Client: My target is small ribosomal subunit protein uS9. Its sequence is: MSDYIIKVGKRKTAIARAIIRKGSGKFLINGYPIELYPIEILREKMLEPIRILGDRSKEIDIDVNVHGGGNTGQADATRTAMAKAIIEYFKDSDLEAEIRAYDRSMLVNDVRRKMPKKPMGYGARAKRQKSYR

My starting minibinder has 91 residues: GADEIRAGLRELMRRVAESAARGRARMRRLAERFSRMPSRQAREAARLMSWVLFGMADVDDDGMFRRAAQRLADYIEREVLENGPPDPDDQ

Modelled complex:
Amino acid sequence: MSDYIIKVGKRKTAIARAIIRKGSGKFLINGYPIELYPIEILREKMLEPIRILGDRSKEIDIDVNVHGGGNTGQADATRTAMAKAIIEYFKDSDLEAEIRAYDRSMLVNDVRRKMPKKPMGYGARAKRQKSYR
Amino acid sequence: GADEIRAGLRELMRRVAESAARGRARMRRLAERFSRMPSRQAREAARLMSWVLFGMADVDDDGMFRRAAQRLADYIEREVLENGPPDPDDQ
Repeated sequence: MSDYIIKVGKRKTAIARAIIRKGSGKFLINGYPIELYPIEILREKMLEPIRILGDRSKEIDIDVNVHGGGNTGQADATRTAMAKAIIEYFKDSDLEAEIRAYDRSMLVNDVRRKMPKKPMGYGARAKRQKSYR
Repeated sequence: GADEIRAGLRELMRRVAESAARGRARMRRLAERFSRMPSRQAREAARLMSWVLFGMADVDDDGMFRRAAQRLADYIEREVLENGPPDPDDQ
């Protein structure tokens, strides 16, 4: 039986891959402890799934490899990958419901929103069209 | 050894209390010194210090830097020195 599960989170160009396994509560981002992440708001964002999980977080390790995007995108992608990983690892519908109630976007890979349409056709060219004949 | 690491952390926190700039300079020196030590605990402490320095590179707020440094110092004591594997070279 495999001792690990892999899940992916995406935010714009950031891609995070979370590997979850039985462990002792070690949570890494690119080899560094997430609890030492310097930017507080992003650190707490990435730790949200672990805080929702509670004491069961001490039963697992999660190693996240993330690349691309900026710091905010990477934190969002990491949060999503971790949330998906703990849901799959524990297979607990109450846990999944609690995560969705906290922030539904935590479980969705949001690579981008629909981009604005092209600027409206430039009027200078439209004004030069011949409209009589 | 562990005692050298703890002494460095105490000095770091003294410098951090003075200013972010002095704390940053001290953390950089400690990271460089510890990275060259044979102790695995010292090298791990150096690795973590360097990462925090990189993530705090643009932070001039003394309070923010002090809190990050304190969190780092507490982590090193708890997870590297107390709860980590014994360092075979720390005799």

Where does it sit on the target?

Consultant: It covers a largely nonpolar patch formed by target Tyr32, Pro33, Leu36, Tyr37 and Pro38, bordered by the charged Glu35 and Arg43. The binder meets it with helices 3 and 4. All structures and outcomes here are computed predictions, with no measurements behind them.

Client: The first step pairs Arg47→Leu with Val52→Ile in binder helix 3. Arg47 hydrogen-bonds to the backbone of target Gly31 and rests on Tyr32, while Val52 grazes target Leu36 and Pro38. What happens?

Consultant: The pair is expected to reduce affinity sharply, and no reliable binding arrangement emerges. Leucine's side chain cannot make that hydrogen bond, though either substitution could be responsible. The starting design remains the parent sequence, which changes only when a step improves on it.

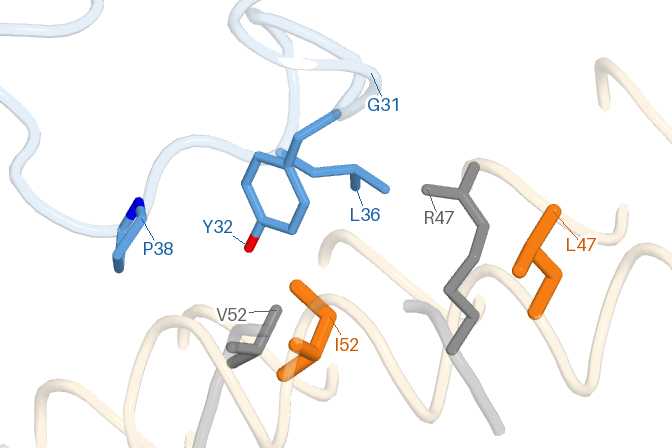
Binder Arg47→Leu and Val52→Ile near target Gly31, Tyr32, Leu36 and Pro38, with old side chains gray, new ones orange and target residues blue. Each close-up shows one of several predicted models, with close polar atoms joined by dashes; the description keeps to bonds found in a majority of the models.

Client: What about Trp51→Glu in helix 3? The tryptophan spreads across target Ile29, Tyr32, Pro33, Leu36, Tyr37 and Pro38.

Consultant: Predicted affinity falls steeply, with no convincing placement on the target. A smaller, charged side chain is probably a poor replacement for a broad ring covering nonpolar surface.

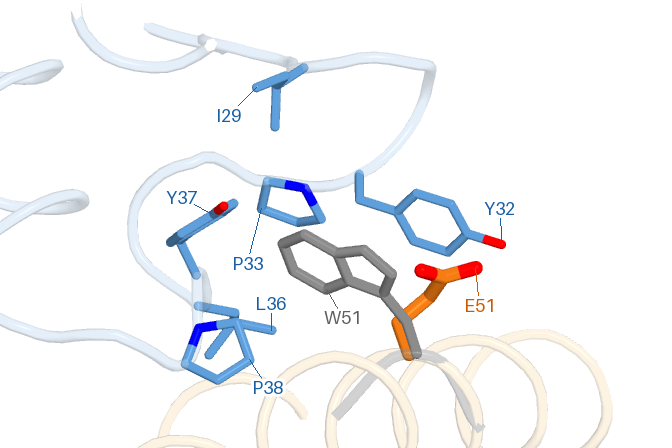
Binder Trp51→Glu, overlaid on the parent's pose, with target Ile29, Tyr32, Pro33, Leu36, Tyr37 and Pro38.

Client: And Arg71→Lys with Arg78→Met, in helix 4? Arg71 lies against target Leu36 and the like-charged Arg43, and Arg78 forms a salt bridge with target Glu35.

Consultant: Expect a large reduction in affinity; the complex becomes uncertain. Methionine cannot keep the salt bridge, and lysine lacks arginine's flat tip, but their effects cannot be separated.

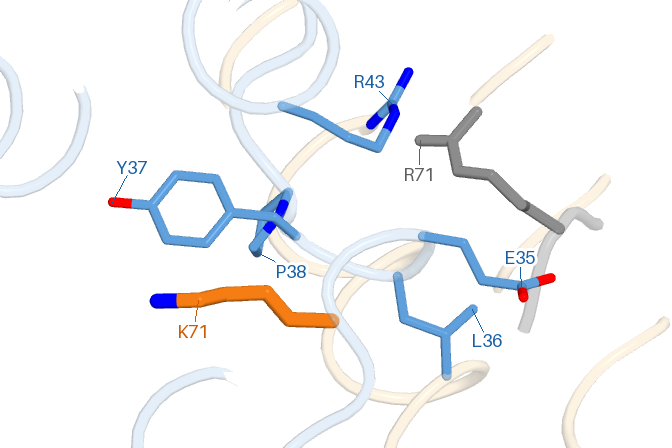
Binder Arg71→Lys, overlaid on the parent's pose, near target Glu35, Leu36 and Arg43.

Client: Next come Met56→Gly in helix 3 and Tyr75→Ile in helix 4. Met56 touches target Pro38, and Tyr75 covers target Pro33, Glu35 and Leu36.

Consultant: These are expected to reduce affinity greatly, leaving no dependable pose. Both remove packing surface, and glycine may also loosen the helix.

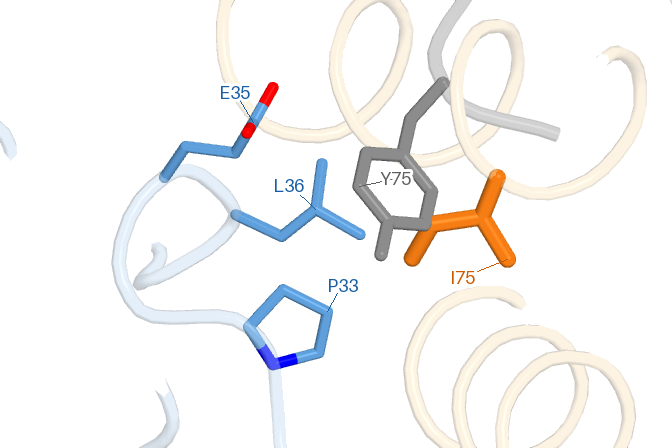
Binder Tyr75→Ile, overlaid on the parent's pose, with target Pro33, Glu35 and Leu36.

Client: How does Arg47→Tyr fare with Arg71→Lys? The first arginine meets target Gly31 and Tyr32, the second target Leu36 and Arg43.

Consultant: Modelled affinity is far lower, and the binder has no clear position. Tyrosine may be unable to reproduce the backbone hydrogen bond, although the lysine could also contribute.

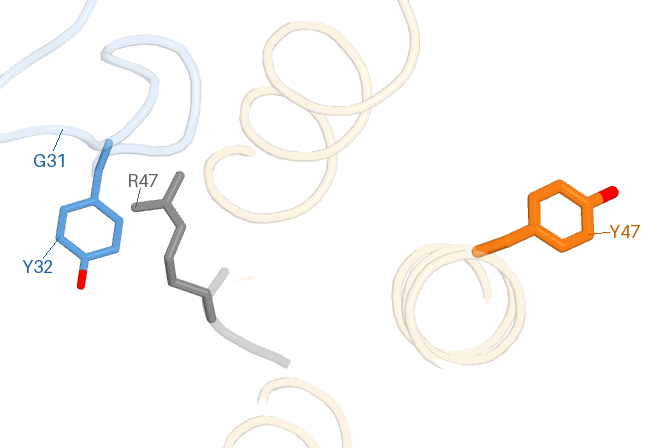
Binder Arg47→Tyr, overlaid on the parent's pose, beside target Gly31 and Tyr32.

Client: Suppose Arg47→Trp, Tyr75→Val and Arg78→Tyr come together. The old residues respectively contact target Gly31 and Tyr32, the patch around Pro33, and Glu35.

Consultant: A large loss of affinity is predicted, with no trustworthy interface to inspect. Giving up two polar interactions and an aromatic contact at once is plausibly too much.

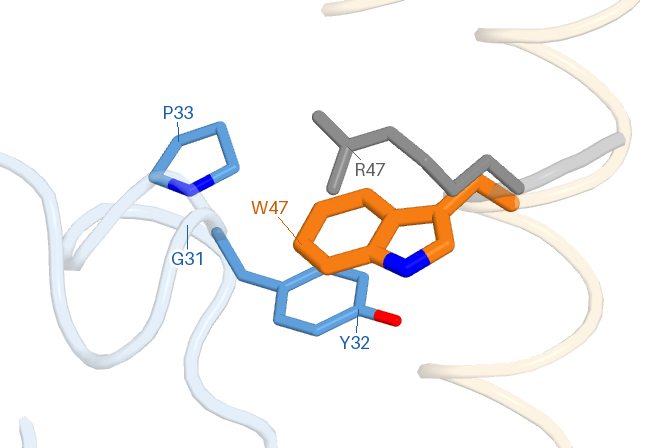
Binder Arg47→Trp, overlaid on the parent's pose, with target Gly31, Tyr32 and Pro33.

Client: What does Arg78→His do alone, at the salt bridge to target Glu35?

Consultant: It is expected to reduce affinity. His78 makes no lasting target contact, and binder Arg71 loses its packing against target Arg43. Histidine is shorter and mostly neutral, which suggests that reach and positive charge matter here.

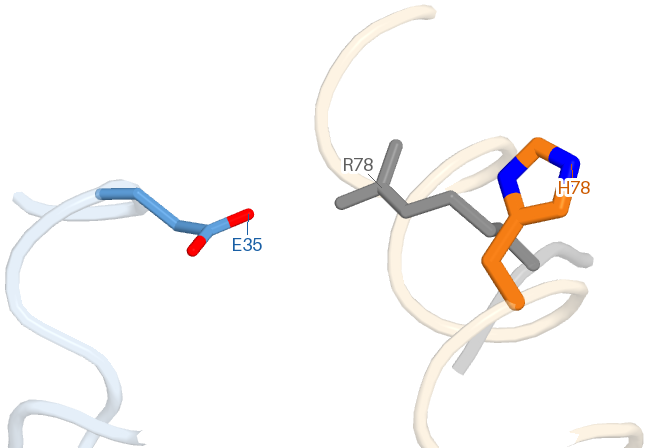
Binder Arg78→His with target Glu35.

Client: And Arg71→Tyr alone? That arginine touches target Leu36 but also sits near the positive Arg43.

Consultant: Expected affinity drops heavily, and no credible pose remains. Removing a like charge sounds helpful, but arginine's flexible chain may provide packing that a rigid ring cannot.

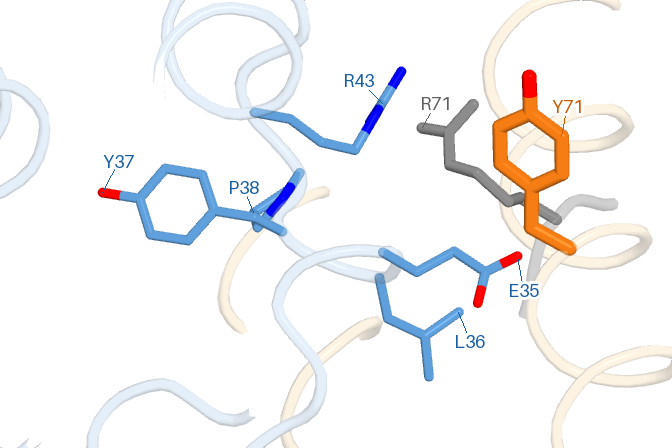
Binder Arg71→Tyr among target Glu35, Leu36, Tyr37, Pro38 and Arg43.

Client: Then there is Leu48→His in helix 3, with Tyr75→Asp. Both old residues lie on target Pro33 and Leu36, and Tyr75 also meets target Glu35.

Consultant: This step is expected to reduce affinity severely, and the docking becomes unreliable. Polar groups probably suit this nonpolar patch poorly, and aspartate may also repel target Glu35.

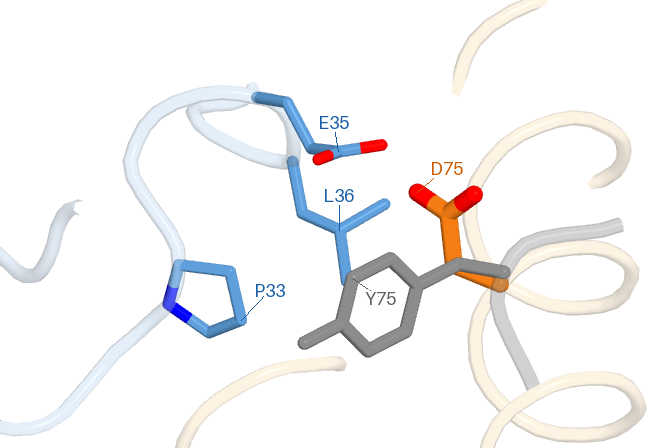
Binder Tyr75→Asp, overlaid on the parent's pose, near target Pro33, Glu35 and Leu36.

Client: What about Glu32→Arg in binder helix 2, with Val52→Ile? Glu32 has no stable target contact, and Val52 only brushes target Leu36 and Pro38.

Consultant: Together they are expected to enhance affinity, and both enter the parent sequence. Ile52 now rests on target Pro38, binder Met64 gains contact with target Glu40, and binder Arg32 stays unengaged. Isoleucine's extra carbon may fill a gap, though neither substitution is isolated. This also makes Leu47 the likelier culprit in the first step.

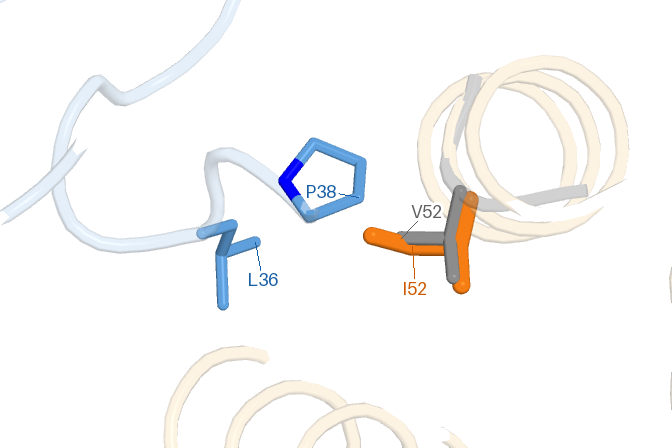
Binder Val52→Ile beside target Leu36 and Pro38.

Client: Now take Leu48→Met, Val59→Lys and Tyr75→Val. Leu48 and Tyr75 share target Pro33 and Leu36, while Val59, in a binder loop, skims target Ile39.

Consultant: Affinity is predicted to fall a long way, without a well-defined complex. Losing the ring at binder position 75 is a recurring suspect, but each time other substitutions accompany it.

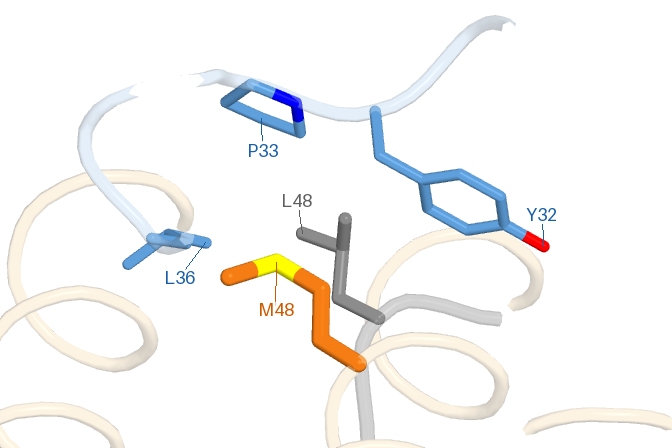
Binder Leu48→Met, overlaid on the parent's pose, with target Tyr32, Pro33 and Leu36.

Client: Does Glu44→Arg matter? This helix 3 glutamate has no persistent target contact.

Consultant: It is expected to reduce affinity greatly. Arg44 finds no steady partner either, yet binder Arg47 loses target Gly31 and Tyr32, and binder Trp51 loses target Pro33. Perhaps Glu44 holds Arg47 in place from one helical turn away, whereas another arginine repels it.

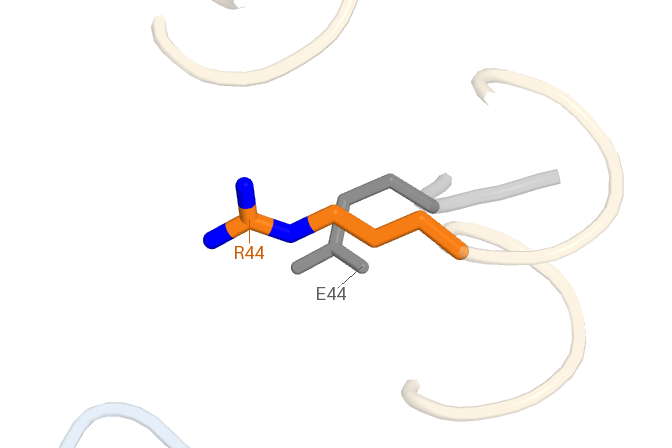
Binder Glu44→Arg, with no target residue near enough to draw.

Client: How about Ala57→Lys in helix 3, with Tyr75→Trp? Ala57 has no regular target partner, and Tyr75 covers target Pro33, Glu35 and Leu36.

Consultant: Predicted affinity is essentially unchanged, so neither is kept. Trp75 covers the same residues, Lys57 adds no steady contact, and binder Met64 loses target Glu40. The patch seems to accept either ring.

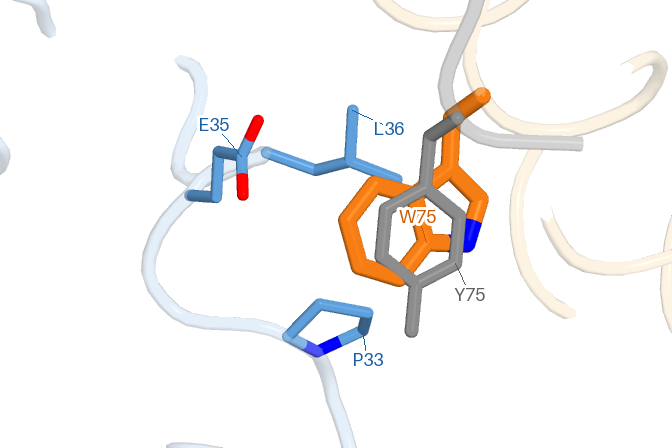
Binder Tyr75→Trp against target Pro33, Glu35 and Leu36.

Client: And if Ala45→Val joins Ala57→Lys and Tyr75→Trp? Ala45, in helix 3, also lacks a stable target contact.

Consultant: That combination is expected to enhance affinity, and all three join the parent sequence. Trp75 keeps the tyrosine's partners, while neither Val45 nor Lys57 engages the target. Comparison with the previous step points to Val45 in this setting, though its contacts do not explain why.

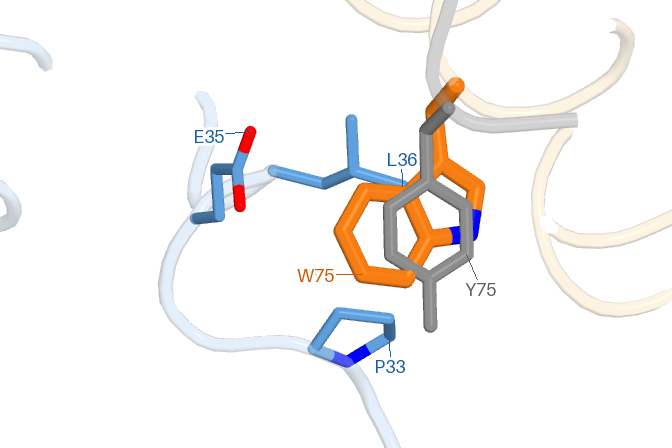
Binder Tyr75→Trp with target Pro33, Glu35 and Leu36.

Client: What if Trp75→Tyr restores the original ring over target Pro33, Glu35 and Leu36?

Consultant: The reversal is expected to reduce affinity, so Trp75 stays. Tyrosine touches the same residues, but binder Met64 loses target Ile39 and Glu40, and binder Arg67 loses a salt bridge to that glutamate. In this background, the larger ring may seat helix 4 better.

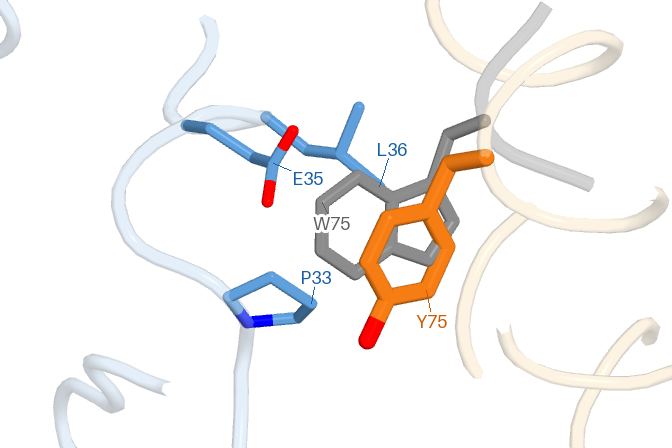
Binder Trp75→Tyr beside target Pro33, Glu35 and Leu36.

Client: What follows from Gly55→Asn in helix 3? The glycine only just reaches target Pro38 and Ile39.

Consultant: Enhanced affinity is predicted, and Asn55 enters the parent sequence. It hydrogen-bonds to target Tyr37 and lies against both Tyr37 and Pro38. Binder Val59 gains packing with target Ile39, while binder Trp51 gives up target Pro38. A small polar side chain probably makes use of space that glycine leaves empty.

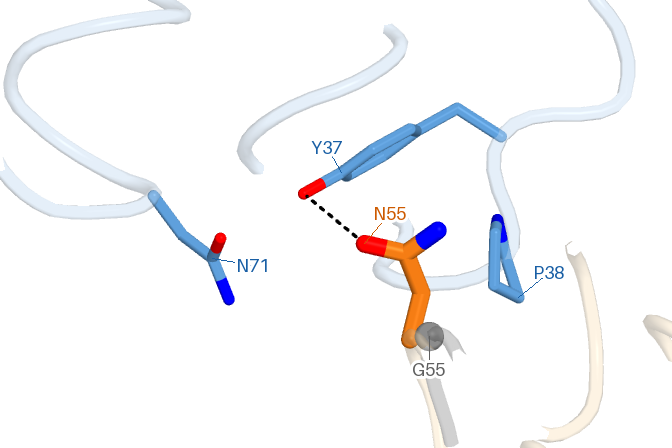
Binder Gly55→Asn with target Tyr37, Pro38 and Asn71.

Client: And Leu72→Ile in helix 4, where leucine lightly touches target Leu36?

Consultant: It is expected to reduce affinity. Ile72 does settle against target Leu36, but binder Arg47 loses target Gly31 and Tyr32, and binder Arg71 loses target Arg43. Branching near the backbone may shift the helices, so a local gain costs contacts elsewhere.

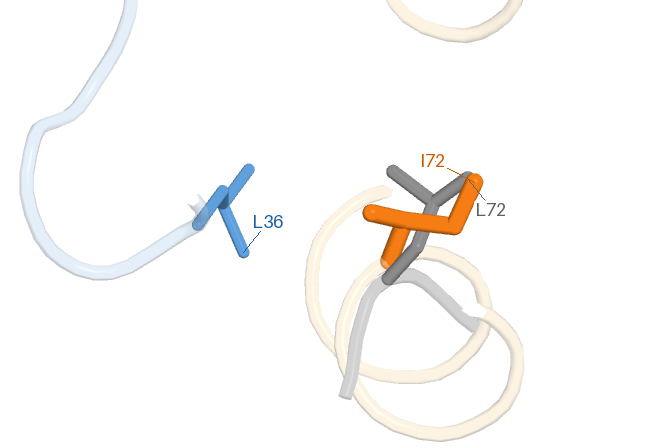
Binder Leu72→Ile next to target Leu36.

Client: What about Trp51→Ile? In this parent sequence, the tryptophan rests on target Tyr32, Leu36 and Tyr37.

Consultant: Predicted affinity plunges, and no secure pose is found. Since isoleucine and glutamate both fare badly, this position probably needs a broad ring as well as nonpolar character.

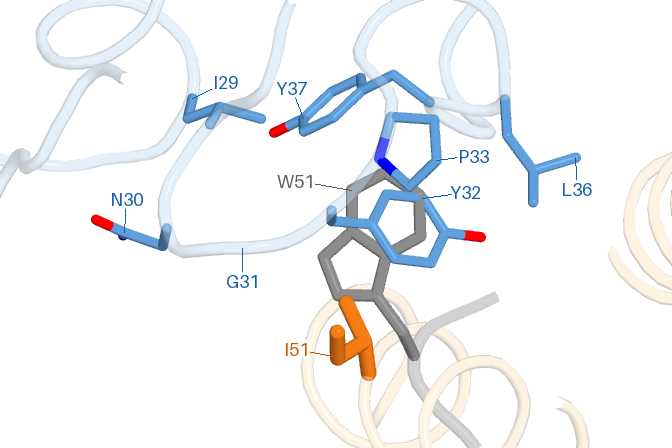
Binder Trp51→Ile near target Ile29, Tyr32, Pro33, Leu36 and Tyr37.

Client: Which design comes out best overall?

Consultant: The one carrying Glu32→Arg, Ala45→Val, Val52→Ile, Gly55→Asn, Ala57→Lys and Tyr75→Trp. Its interface is confidently modelled, and its expected affinity is far above the starting design's. Its sequence is: GADEIRAGLRELMRRVAESAARGRARMRRLARRFSRMPSRQAREVARLMSWILFNMKDVDDDGMFRRAAQRLADWIEREVLENGPPDPDDQ

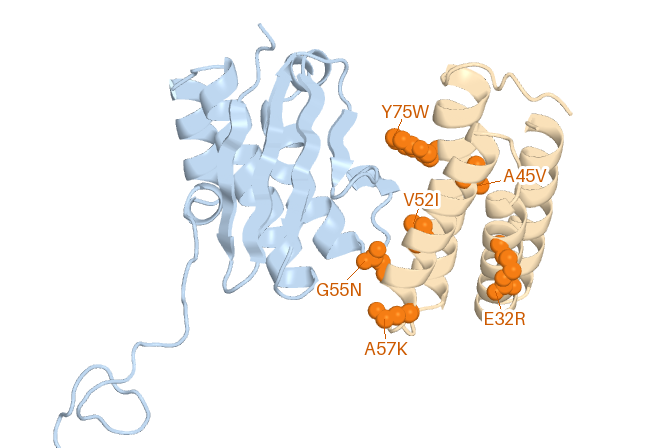
The final complex, with the target pale blue, the binder pale orange and side chains that differ from the start as orange spheres.

Client: So what does this target want from a binder?

Consultant: The predictions favor a nonpolar center, with binder Trp51 across target Tyr32, Leu36 and Tyr37, and binder Leu48 and a large aromatic at 75 over target Pro33 and Leu36. Binder Ile52, Met56 and Ala68 surround target Pro38, while binder Val59 and Met64 cover target Ile39.

Around that center, they favor well-placed polar groups: binder Arg47 for the target's Gly31 backbone, Asn55 for target Tyr37, and Arg67 for target Glu40. Arginine is also preferred at binder position 71, despite the nearby positive charge, and at 78, although its starting salt bridge is not among the final contacts.

They disfavor shrinking the central rings or replacing them with charges, isoleucine at binder position 72, and reversing the charge of binder Glu44, which matters even without a steady hold on the target.